Mutations in an antibody Fv modelled against a phage head-tail joining protein

The Fv covers a surface of the Tissierellales phage head-tail joining protein made mostly of strands, together with a short helical stretch and neighbouring loops. Exposed leucine and aromatic side chains lie there among residues of both charges. All structures and binding outcomes below are computed predictions, not measurements.

Target: MDPGDLRNKIQVHTKQLLQNELMEEEYVYAPLKYVWGQIVPKGNKLGYGQSETEYAESTHRIRVRAQSLPDIDNTYKMEYRGQIYEVLYFDFDYKRGEFLDIQVRLKTE

Starting Fv: VH: QVQLQESGPGLVKPSQTLSLTCTVSAYSITKHQYWNWIRQHPGKGLEWIGYISYRGTTIYNPSLKSRVTISRDTSKNQFSLKLSSVTAADTAVYYCARLNYALGELSWGQGTTLTVSS VL: DIQMTQSPSSLSASVGDRVTITCRASQNIYEFLAWYQQKPGKVPKPLIYSASKLHSGVPSRFSGSGSGTDFTLTISSLQPEDVATYFCHQYEDDLSTFGAGTKLELK

Computed backbone of the complex, before any changes:
């Protein structure tokens, strides 16, 4: 994986404790930072014989530099061109820990 | 507007542990953002020491990692730096700072001078 | 980690001069580069973020440009109050690094 393949500017959102219109504090999603990454659909790579249960409900893989999101968890959401991706799973071990692979589900509305 | 204030001893003897505390007001350290320690040696540039995130995750400058601990006390809205085995090379102005990655913005404390001397 | 090489280390210029300061990153940091101004005995003050976006209250004679690895801070017409040290900050990753600084003095 060449770092130059990280060509998608992704906005990362996290739950933040903010005041709502009723003057109550509640956790809401708000922007954390931008990162550059690669968004790859999970499609015909599943070939026959493979089970979706190994990575249930994942629709895409997002790859970023590991040091850009060292504090990632399953509550993070990724936004790209108006589309929201929910974090399901992630792995820091790809390519000697240089990259973070995030298994995400594209949220359909 | 967030305000950060460093506190600590000002003078530390060689081989001892430097301990500094940053008191944060008008913003909770657990809500959002990244809480940094940065130092500036006399007449020189800035050196990032590390951060503790709003979630409590710590990341340290690799060149200092073996000697650094950053921690927090959320009940007092404070985060702290400990730097062990200090030498004269650790003499610097120490800043705490909030980093907002969405805006690329550091909000700095006033700084506190720490001198390592016999 | 990402090294920031800043040049020049110092420079002298006259009021009204166009001043240019550069930072070069050891790897692609996209636009995640900020510029700060620090006057003697003062805390650093933000000037530019996202390589080219001016912080609120910063005079329009300051501008930033660049992306990837090469970045420039420009003062279009130097004023006496611009005497300071300037440095860049990369925030592409969570291992923040700074340029060594450029000391700007009046002739």
């Amino acid at each position: 994986m060449d770092p130059g393949d990280l060509r998608n500017k992704i906005q990362v959102h996290t739950k933040q404790l903010l005041q709502n219109e009723l003057m109550e504090e509640e956790y809401v999603y708000a922007p954390l930072k931008y990162v550059w990454g690669q968004i790859v659909p999970k499609g015909n790579k599943l070939g026959y014989g493979q089970s979706e249960t190994e990575y249930a409900e994942s629709t895409h893989r997002i790859r970023v530099r590991a040091q850009s999101l060292p504090d990632i968890d399953n509550t993070y959401k990724m936004e790209y061109r108006g589309q929201i991706y929910e974090v399901l799973y992630f792995d820091f071990d790809y390519k000697r820990g240089e990259f973070l692979d995030i298994q995400v589900r594209l949220k359909t509305e | 507007q967030v305000q950060l204030q460093e506190s600590g001893p000002g003078l530390v003897k060689p081989s001892q542990t430097l301990s500094l505390t940053c008191t944060v007001s008008a913003y909770s350290i657990t809500k959002h953002q990244y809480w940094n320690w940065i130092r500036q040696h006399p007449g020189k540039g800035l050196e990032w020491i590390g951060y503790i995130s709003y979630r409590g995750t710590t990341i340290y400058n690799p060149s200092l990692k073996s000697r650094v601990t950053i921690s927090r006390d959320t009940s007092k809205n404070q985060f702290s730096l400990k730097l062990s085995s200090v030498t004269a090379a650790d003499t610097a102005v120490y800043y705490c700072a909030r980093l907002n990655y969405a805006l690329g913005e550091l909000s700095w404390g006033q700084g506190t001078t720490l001198t390592v001397s016999s | 980690d990402i090294q920031m090489t800043q040049s020049p280390s110092s420079l002298s210029a006259s009021v009204g001069d166009r001043v240019t300061i550069t930072c070069r990153a050891s790897q692609n940091i996209y636009e995640f580069l900020a510029w700060y101004q620090q006057k003697p005995g003062k805390v650093p003050k933000p000037l530019i973020y996202s390589a080219s976006k001016l912080h609120s209250g910063v005079p329009s004679r300051f501008s930033g440009s660049g992306s990837g690895t090469d970045f420039t801070l420009t003062i279009s017409s130097l004023q006496p109050e611009d005497v300071a040290t300037y440095f860049c900050h990369q925030y592409e990753d969570d291992l923040s690094t700074f340029g060594a600084g450029t000391k700007l003095e009046l002739k």

Numbering is sequential along each chain rather than following an antibody scheme. Binder residues carry VH or VL, and unprefixed residues belong to the target. Each candidate is made from and compared with the template, the best design up to that point, which is initially the starting Fv.

Candidate 1. VL F32Y + VL D94E alters two contact residues. VL F32 rests against Y34 and W36, while VL D94 forms a salt bridge with K33, shares a backbone hydrogen bond with Q67 and touches P70. The variant is predicted to perform far worse than the template, and no reliable pose emerges. The added hydroxyl or the longer acid may fit poorly, but their effects cannot be separated.

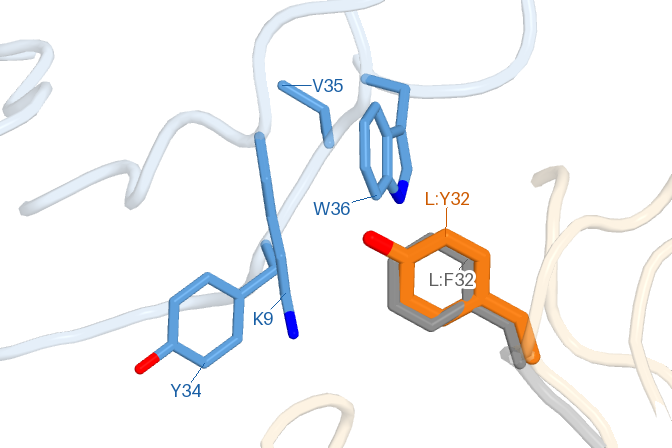
VL F32Y overlaid on the template's pose near K9, Y34 and W36, with the old side chain gray, the new one orange and target residues blue. The close-ups each come from a single predicted structure, whose polar contacts are dashed; the text goes by what most predictions agree on, which may be fewer bonds.

Candidate 2. VH S53V replaces a CDR-H2 serine that hydrogen-bonds to D71. The predicted effect on binding is unfavorable, and the pose becomes uncertain. Valine cannot donate that bond and probably puts a nonpolar branch beside the carboxylate.

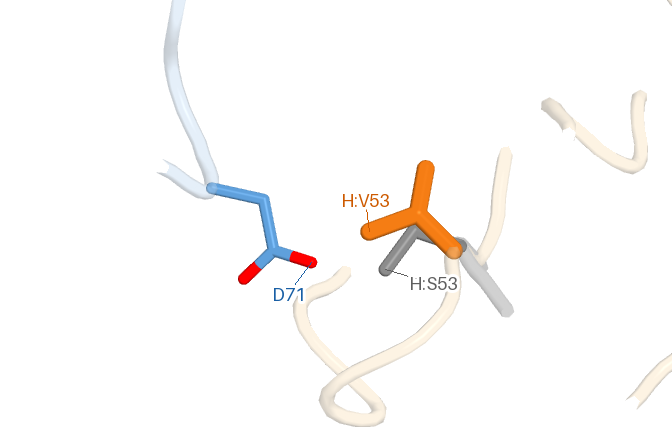
VH S53V beside D71.

Candidate 3. VH Y54S + VL L95N changes a tyrosine that only grazes T14, L32 and Y76, and a leucine that lies against Q67. The pair is predicted to reduce binding sharply, leaving no dependable pose. Both mutations remove nonpolar surface, and either could be responsible.

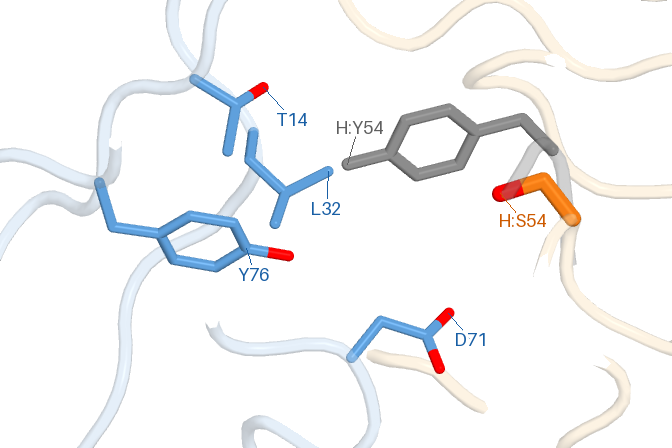
VH Y54S with T14, L32, D71 and Y76.

Candidate 4. In VH K31W + VH Y101D, the original lysine touches L17 and pairs with E25, and the tyrosine leans on K33. The variant ranks below the template for predicted binding and cannot be placed with confidence. An aspartate might have paired with K33, but any such gain apparently fails to offset the loss of the ring or the bulk added at VH 31.

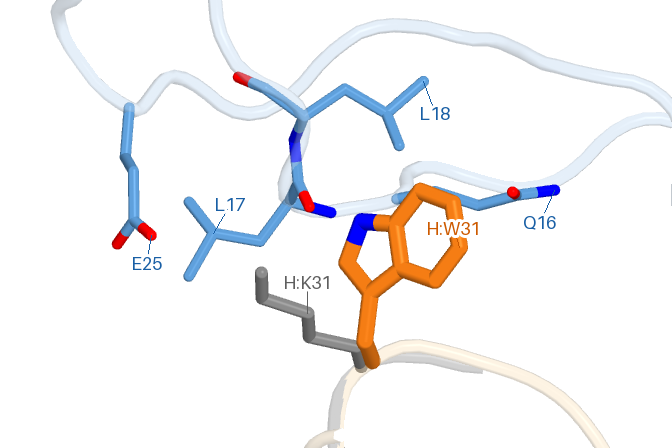
VH K31W overlaid on the template's pose near Q16, L17, L18 and E25.

Candidate 5. VH Y54W enlarges the CDR-H2 ring that sits loosely by T14, L32 and Y76. The variant is predicted to perform better and becomes the template. The tryptophan packs against T14 and L32 and hydrogen-bonds to the K15 backbone, so the indole probably fills space that tyrosine left open. VH H32 gains a hydrogen bond to T14, and VH R55 gains bonds to Y76 and the D71 backbone. The bond from VH S53 to D71 and the salt bridge from VL D93 to R65 are lost.

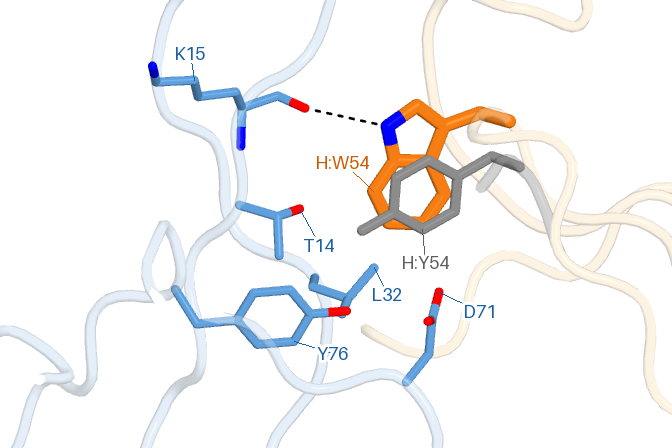
VH Y54W with T14, K15, L32, D71 and Y76.

Candidate 6. VH Y34I + VH I59M replaces a tyrosine packed against L32 and an isoleucine with no stable contact in this template. The predicted effect is strongly unfavorable, with no reliable pose. Loss of the ring is the likelier cause, although the methionine may contribute.

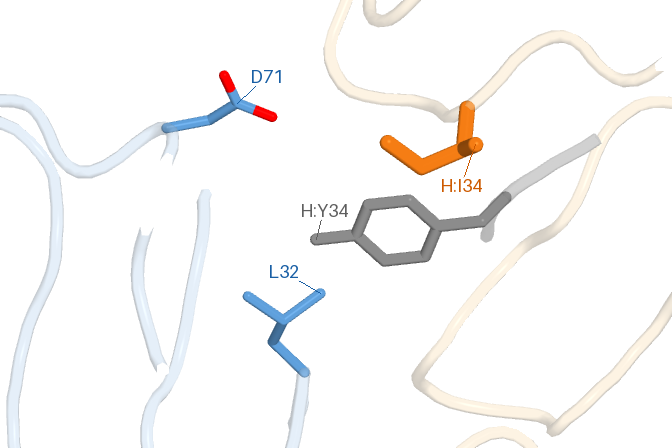
VH Y34I with L32 and D71.

Candidate 7. VL Y30R changes a CDR-L1 tyrosine that lies against W36 and, in this template, hydrogen-bonds to the P3 backbone. It is predicted to reduce binding greatly, and the pose is unresolved. A flexible cation may be a poor substitute for a ring beside W36, especially with K9 and R65 on this part of the surface.

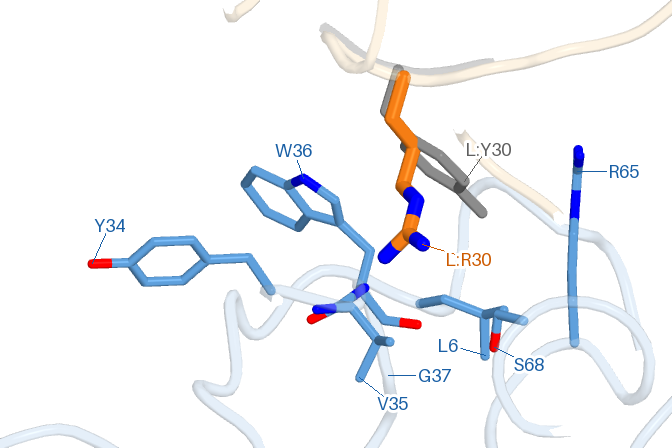
VL Y30R overlaid on the template's pose near L6, Y34, W36 and R65.

Candidate 8. VH W54T + VL E92T replaces the indole that contacts T14, K15 and L32, along with a glutamate paired with R65. The variant ranks far below the template for predicted binding and has no trustworthy pose. Threonine seems too short to reproduce either interaction, though the cost of each is unknown.

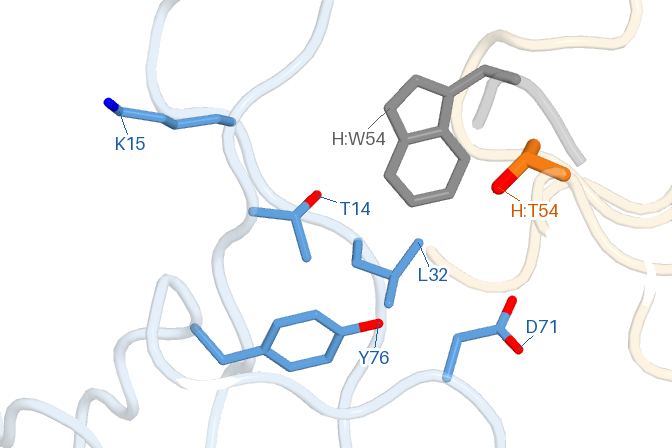
VH W54T with T14, K15, L32, D71 and Y76.

Candidate 9. VH K31V + VH Y101R changes a lysine that now touches L18 and shares a backbone hydrogen bond with L17, and the tyrosine resting on K33. The variant is predicted to perform worse than the template. The pose shifts, leaving the valine just brushing Y27, while the arginine contacts L32 and K33 and brings positive charge close to the latter. VH W54 moves from T14 to D71, and VH R55 loses its salt bridge with D71 and its bond to Y76. Repulsion from K33 may contribute, but the valine could also drive the shift.

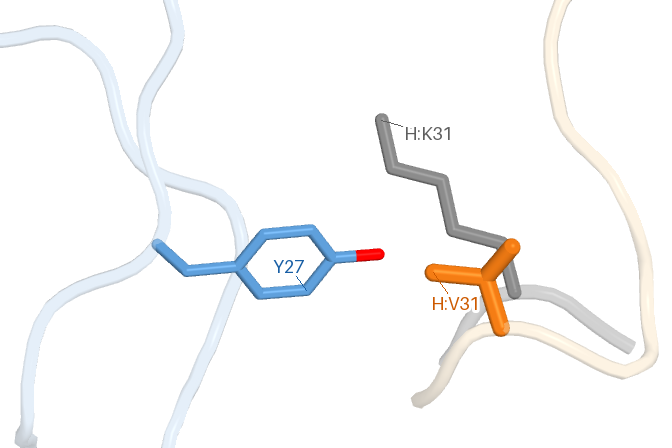
VH K31V near Y27, with the template Fv overlaid on the new pose.

Candidate 10. VL E92Y replaces only the CDR-L3 glutamate that pairs with R65. The predicted effect is strongly unfavorable, and no firm pose is found. This suggests that the negative charge matters here and that a ring does not make up for it.

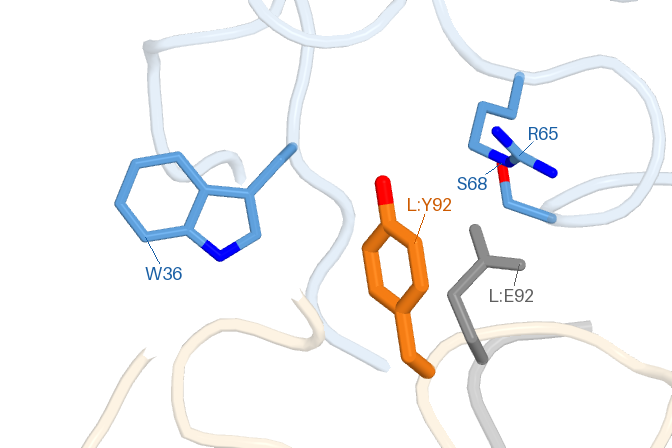
VL E92Y with W36, R65 and S68.

Candidate 11. VL D93H changes the adjacent aspartate, which lies against Q67. It is predicted to reduce binding greatly, with the pose left uncertain. That modest contact does not explain so large an effect, although the acid may help attract nearby R65 or shape the loop.

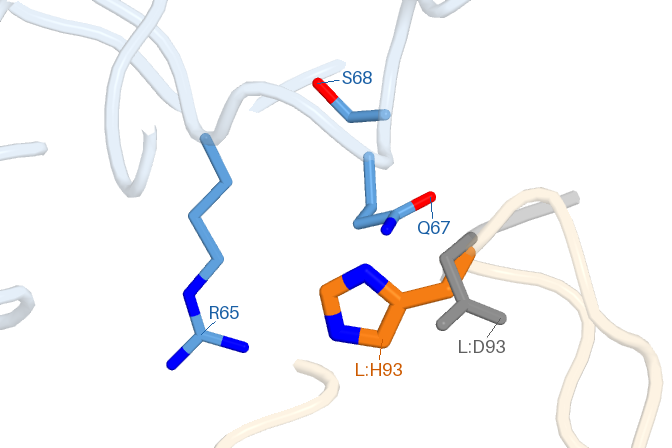
VL D93H overlaid on the template's pose near R65, Q67 and S68.

Candidate 12. VH T30L + VL E92W alters a threonine at the edge of L17 and the glutamate paired with R65. The variant ranks far below the template for predicted binding and lacks a dependable pose. Loss of the salt bridge could suffice, as candidate 10 suggests, so little can be said about the leucine.

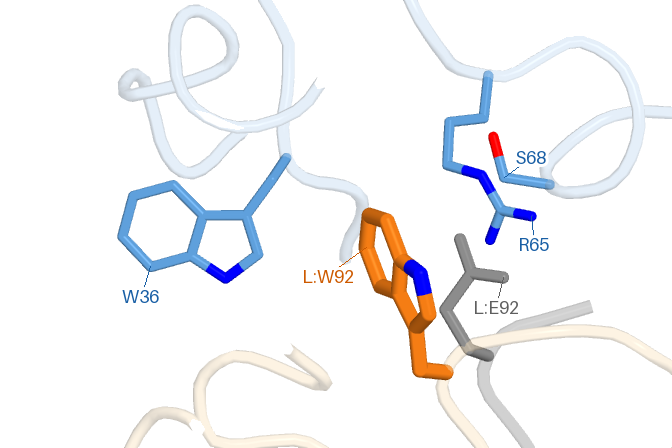
VL E92W with W36, R65 and S68.

Candidate 13. VH H32D replaces a CDR-H1 histidine that hydrogen-bonds to T14 and packs against Q16 and L32. The variant is predicted to perform far worse than the template and cannot be positioned reliably. Aspartate probably covers too little surface and brings an unpaired charge near L32.

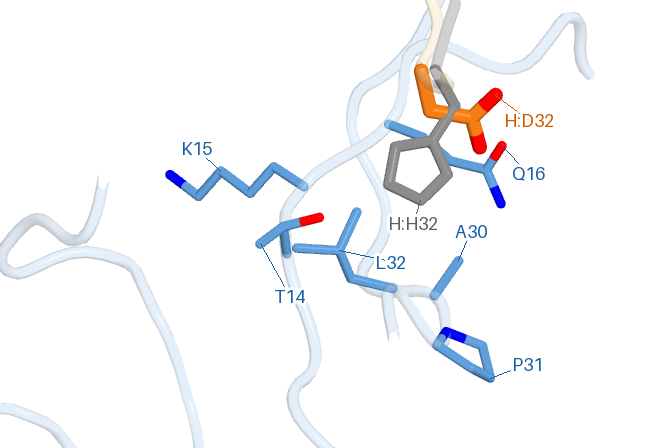
VH H32D overlaid on the template's pose near T14, Q16, A30 and L32.

Candidate 14. VH Y34I + VL N28Y changes the tyrosine against L32 and an asparagine with no persistent target contact. The predicted effect is strongly unfavorable, without a settled pose. VH Y34I is shared with candidate 6, which points to a need for the ring, although the mutation is never tested alone.

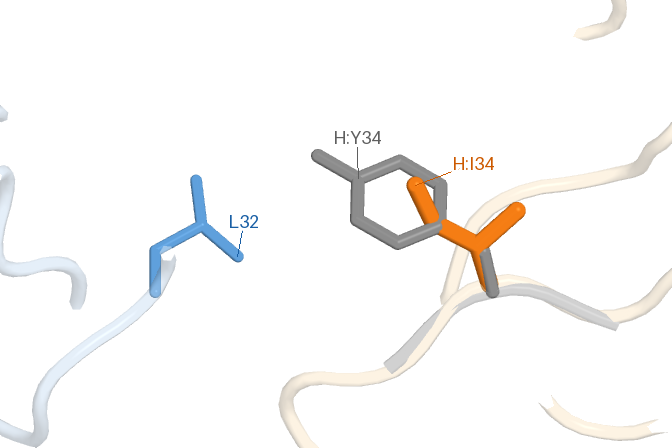
VH Y34I overlaid on the template's pose beside L32.

Candidate 15. VL Y30D puts an acid in place of the tyrosine that contacts W36 and the P3 backbone. It is predicted to reduce binding sharply, and no reliable pose results. Since both charges fare poorly here, the missing ring against W36 is a likelier explanation than the sign of the charge.

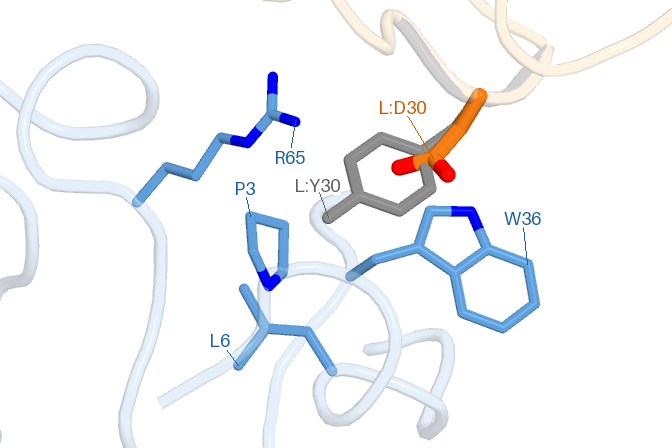
VL Y30D overlaid on the template's pose near P3, L6, W36 and R65.

Candidate 16. VH K31A + VL Y30H changes the lysine that touches L18 and bonds to L17 through its backbone, and the tyrosine that contacts W36 and P3. The variant ranks far above the template for predicted binding and replaces it. Alanine keeps the L17 bond without touching L18, and histidine stays against W36 without bonding to P3. VH Y34 gains a hydrogen bond to D71 as VH T57 loses contact with it. VL D93 regains its salt bridge with R65, and VL D94 comes close to the like-charged D71. Smaller side chains may let CDR-H1 and CDR-L1 settle better while preserving a ring at W36, but neither mutation can be credited alone.

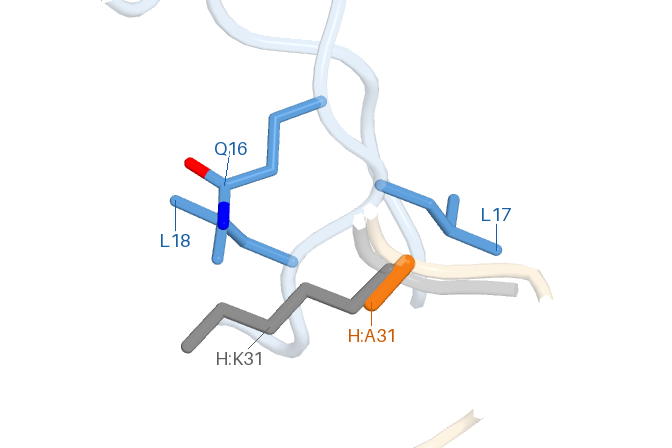
VH K31A with Q16, L17 and L18.

Candidate 17. VL E31D + VL E92Y alters two glutamates. The first pairs with K9 and hydrogen-bonds to W36, and the second packs and pairs with R65. The variant is predicted to perform worse than the template. The aspartate keeps the K9 salt bridge but loses the W36 bond, probably through its shorter reach, and the tyrosine lies against R65 without a charge to pair with it. Each mutation thus gives up a polar interaction, and VH R55 also loses its bond to Y76.

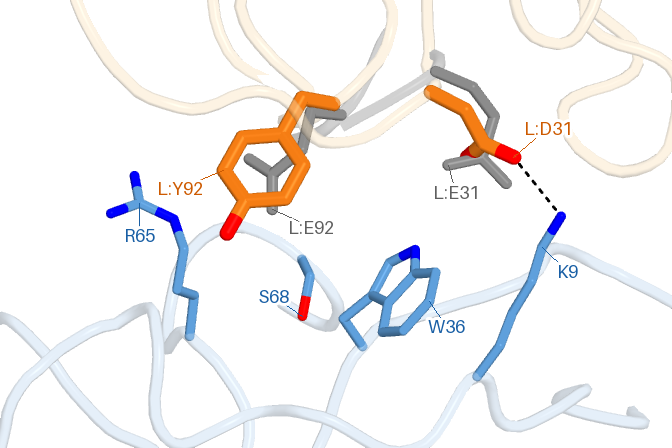
VL E31D + VL E92Y with K9, W36, R65 and S68.

Candidate 18. VH A102L + VL D94N changes a CDR-H3 alanine that shares a backbone hydrogen bond with L32, and the aspartate that contacts K33, Q67 and P70 while lying near D71. The predicted effect is favorable, and the variant becomes the template. Leucine trades the backbone bond for packing along P31, L32, K33 and Y34. Asparagine hydrogen-bonds to K33 and keeps the Q67 and P70 contacts without placing a charge near D71. VH T57 takes over the D71 bond from VH Y34, and the VL N28 backbone bonds to R65 as VL D93 loses its salt bridge. Added nonpolar contact and relieved repulsion are both plausible causes.

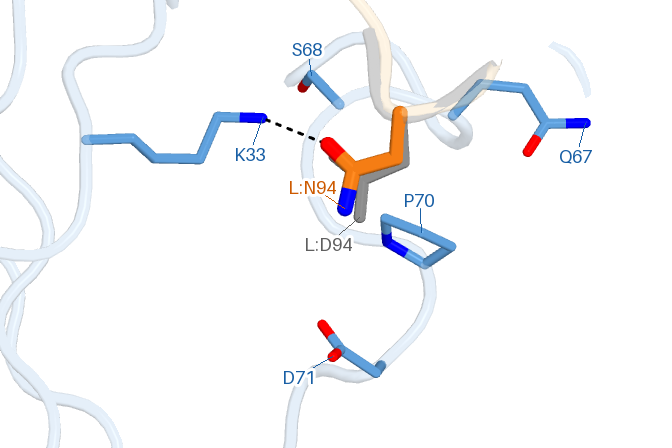
VL D94N with K33, Q67, S68, P70 and D71.

Candidate 18 is the best design overall, with a confidently modelled interface and far better predicted binding than the starting Fv. It carries VH K31A + VH Y54W + VH A102L + VL Y30H + VL D94N.

Final Fv: VH: QVQLQESGPGLVKPSQTLSLTCTVSAYSITAHQYWNWIRQHPGKGLEWIGYISWRGTTIYNPSLKSRVTISRDTSKNQFSLKLSSVTAADTAVYYCARLNYLLGELSWGQGTTLTVSS VL: DIQMTQSPSSLSASVGDRVTITCRASQNIHEFLAWYQQKPGKVPKPLIYSASKLHSGVPSRFSGSGSGTDFTLTISSLQPEDVATYFCHQYEDNLSTFGAGTKLELK

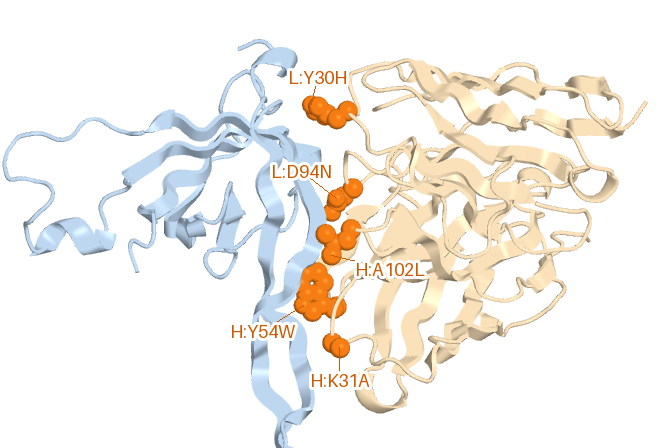
The final complex, with the target pale blue, the binder pale orange and side chains that differ from the start as orange spheres.

The predictions favor a binder that surrounds L32 with rings and nonpolar side chains: tryptophan at VH 54, histidine at VH 32, tyrosine at VH 34 and leucine at VH 102, with VH Y101 resting on K33. Of the improvements, only the tryptophan is isolated by a single mutation. W36 is best met by rings at VL 30 and VL 32. Glutamates at VL 31 and VL 92 suit K9 and R65, and aspartate is preferred to histidine at VL 93. The acidic D71 and D73 loop suits hydrogen-bond donors and positive charge, supplied by VH T57 and VH R55.

On the evidence of paired mutations, the predictions also favor a small residue at VH 31, where the backbone makes the bond to L17, and a neutral amide at VL 94, between K33 and D71. They disfavor charged replacements for the contact rings, small residues at VH 54, valine at VH 53 and removal of the acid that faces R65.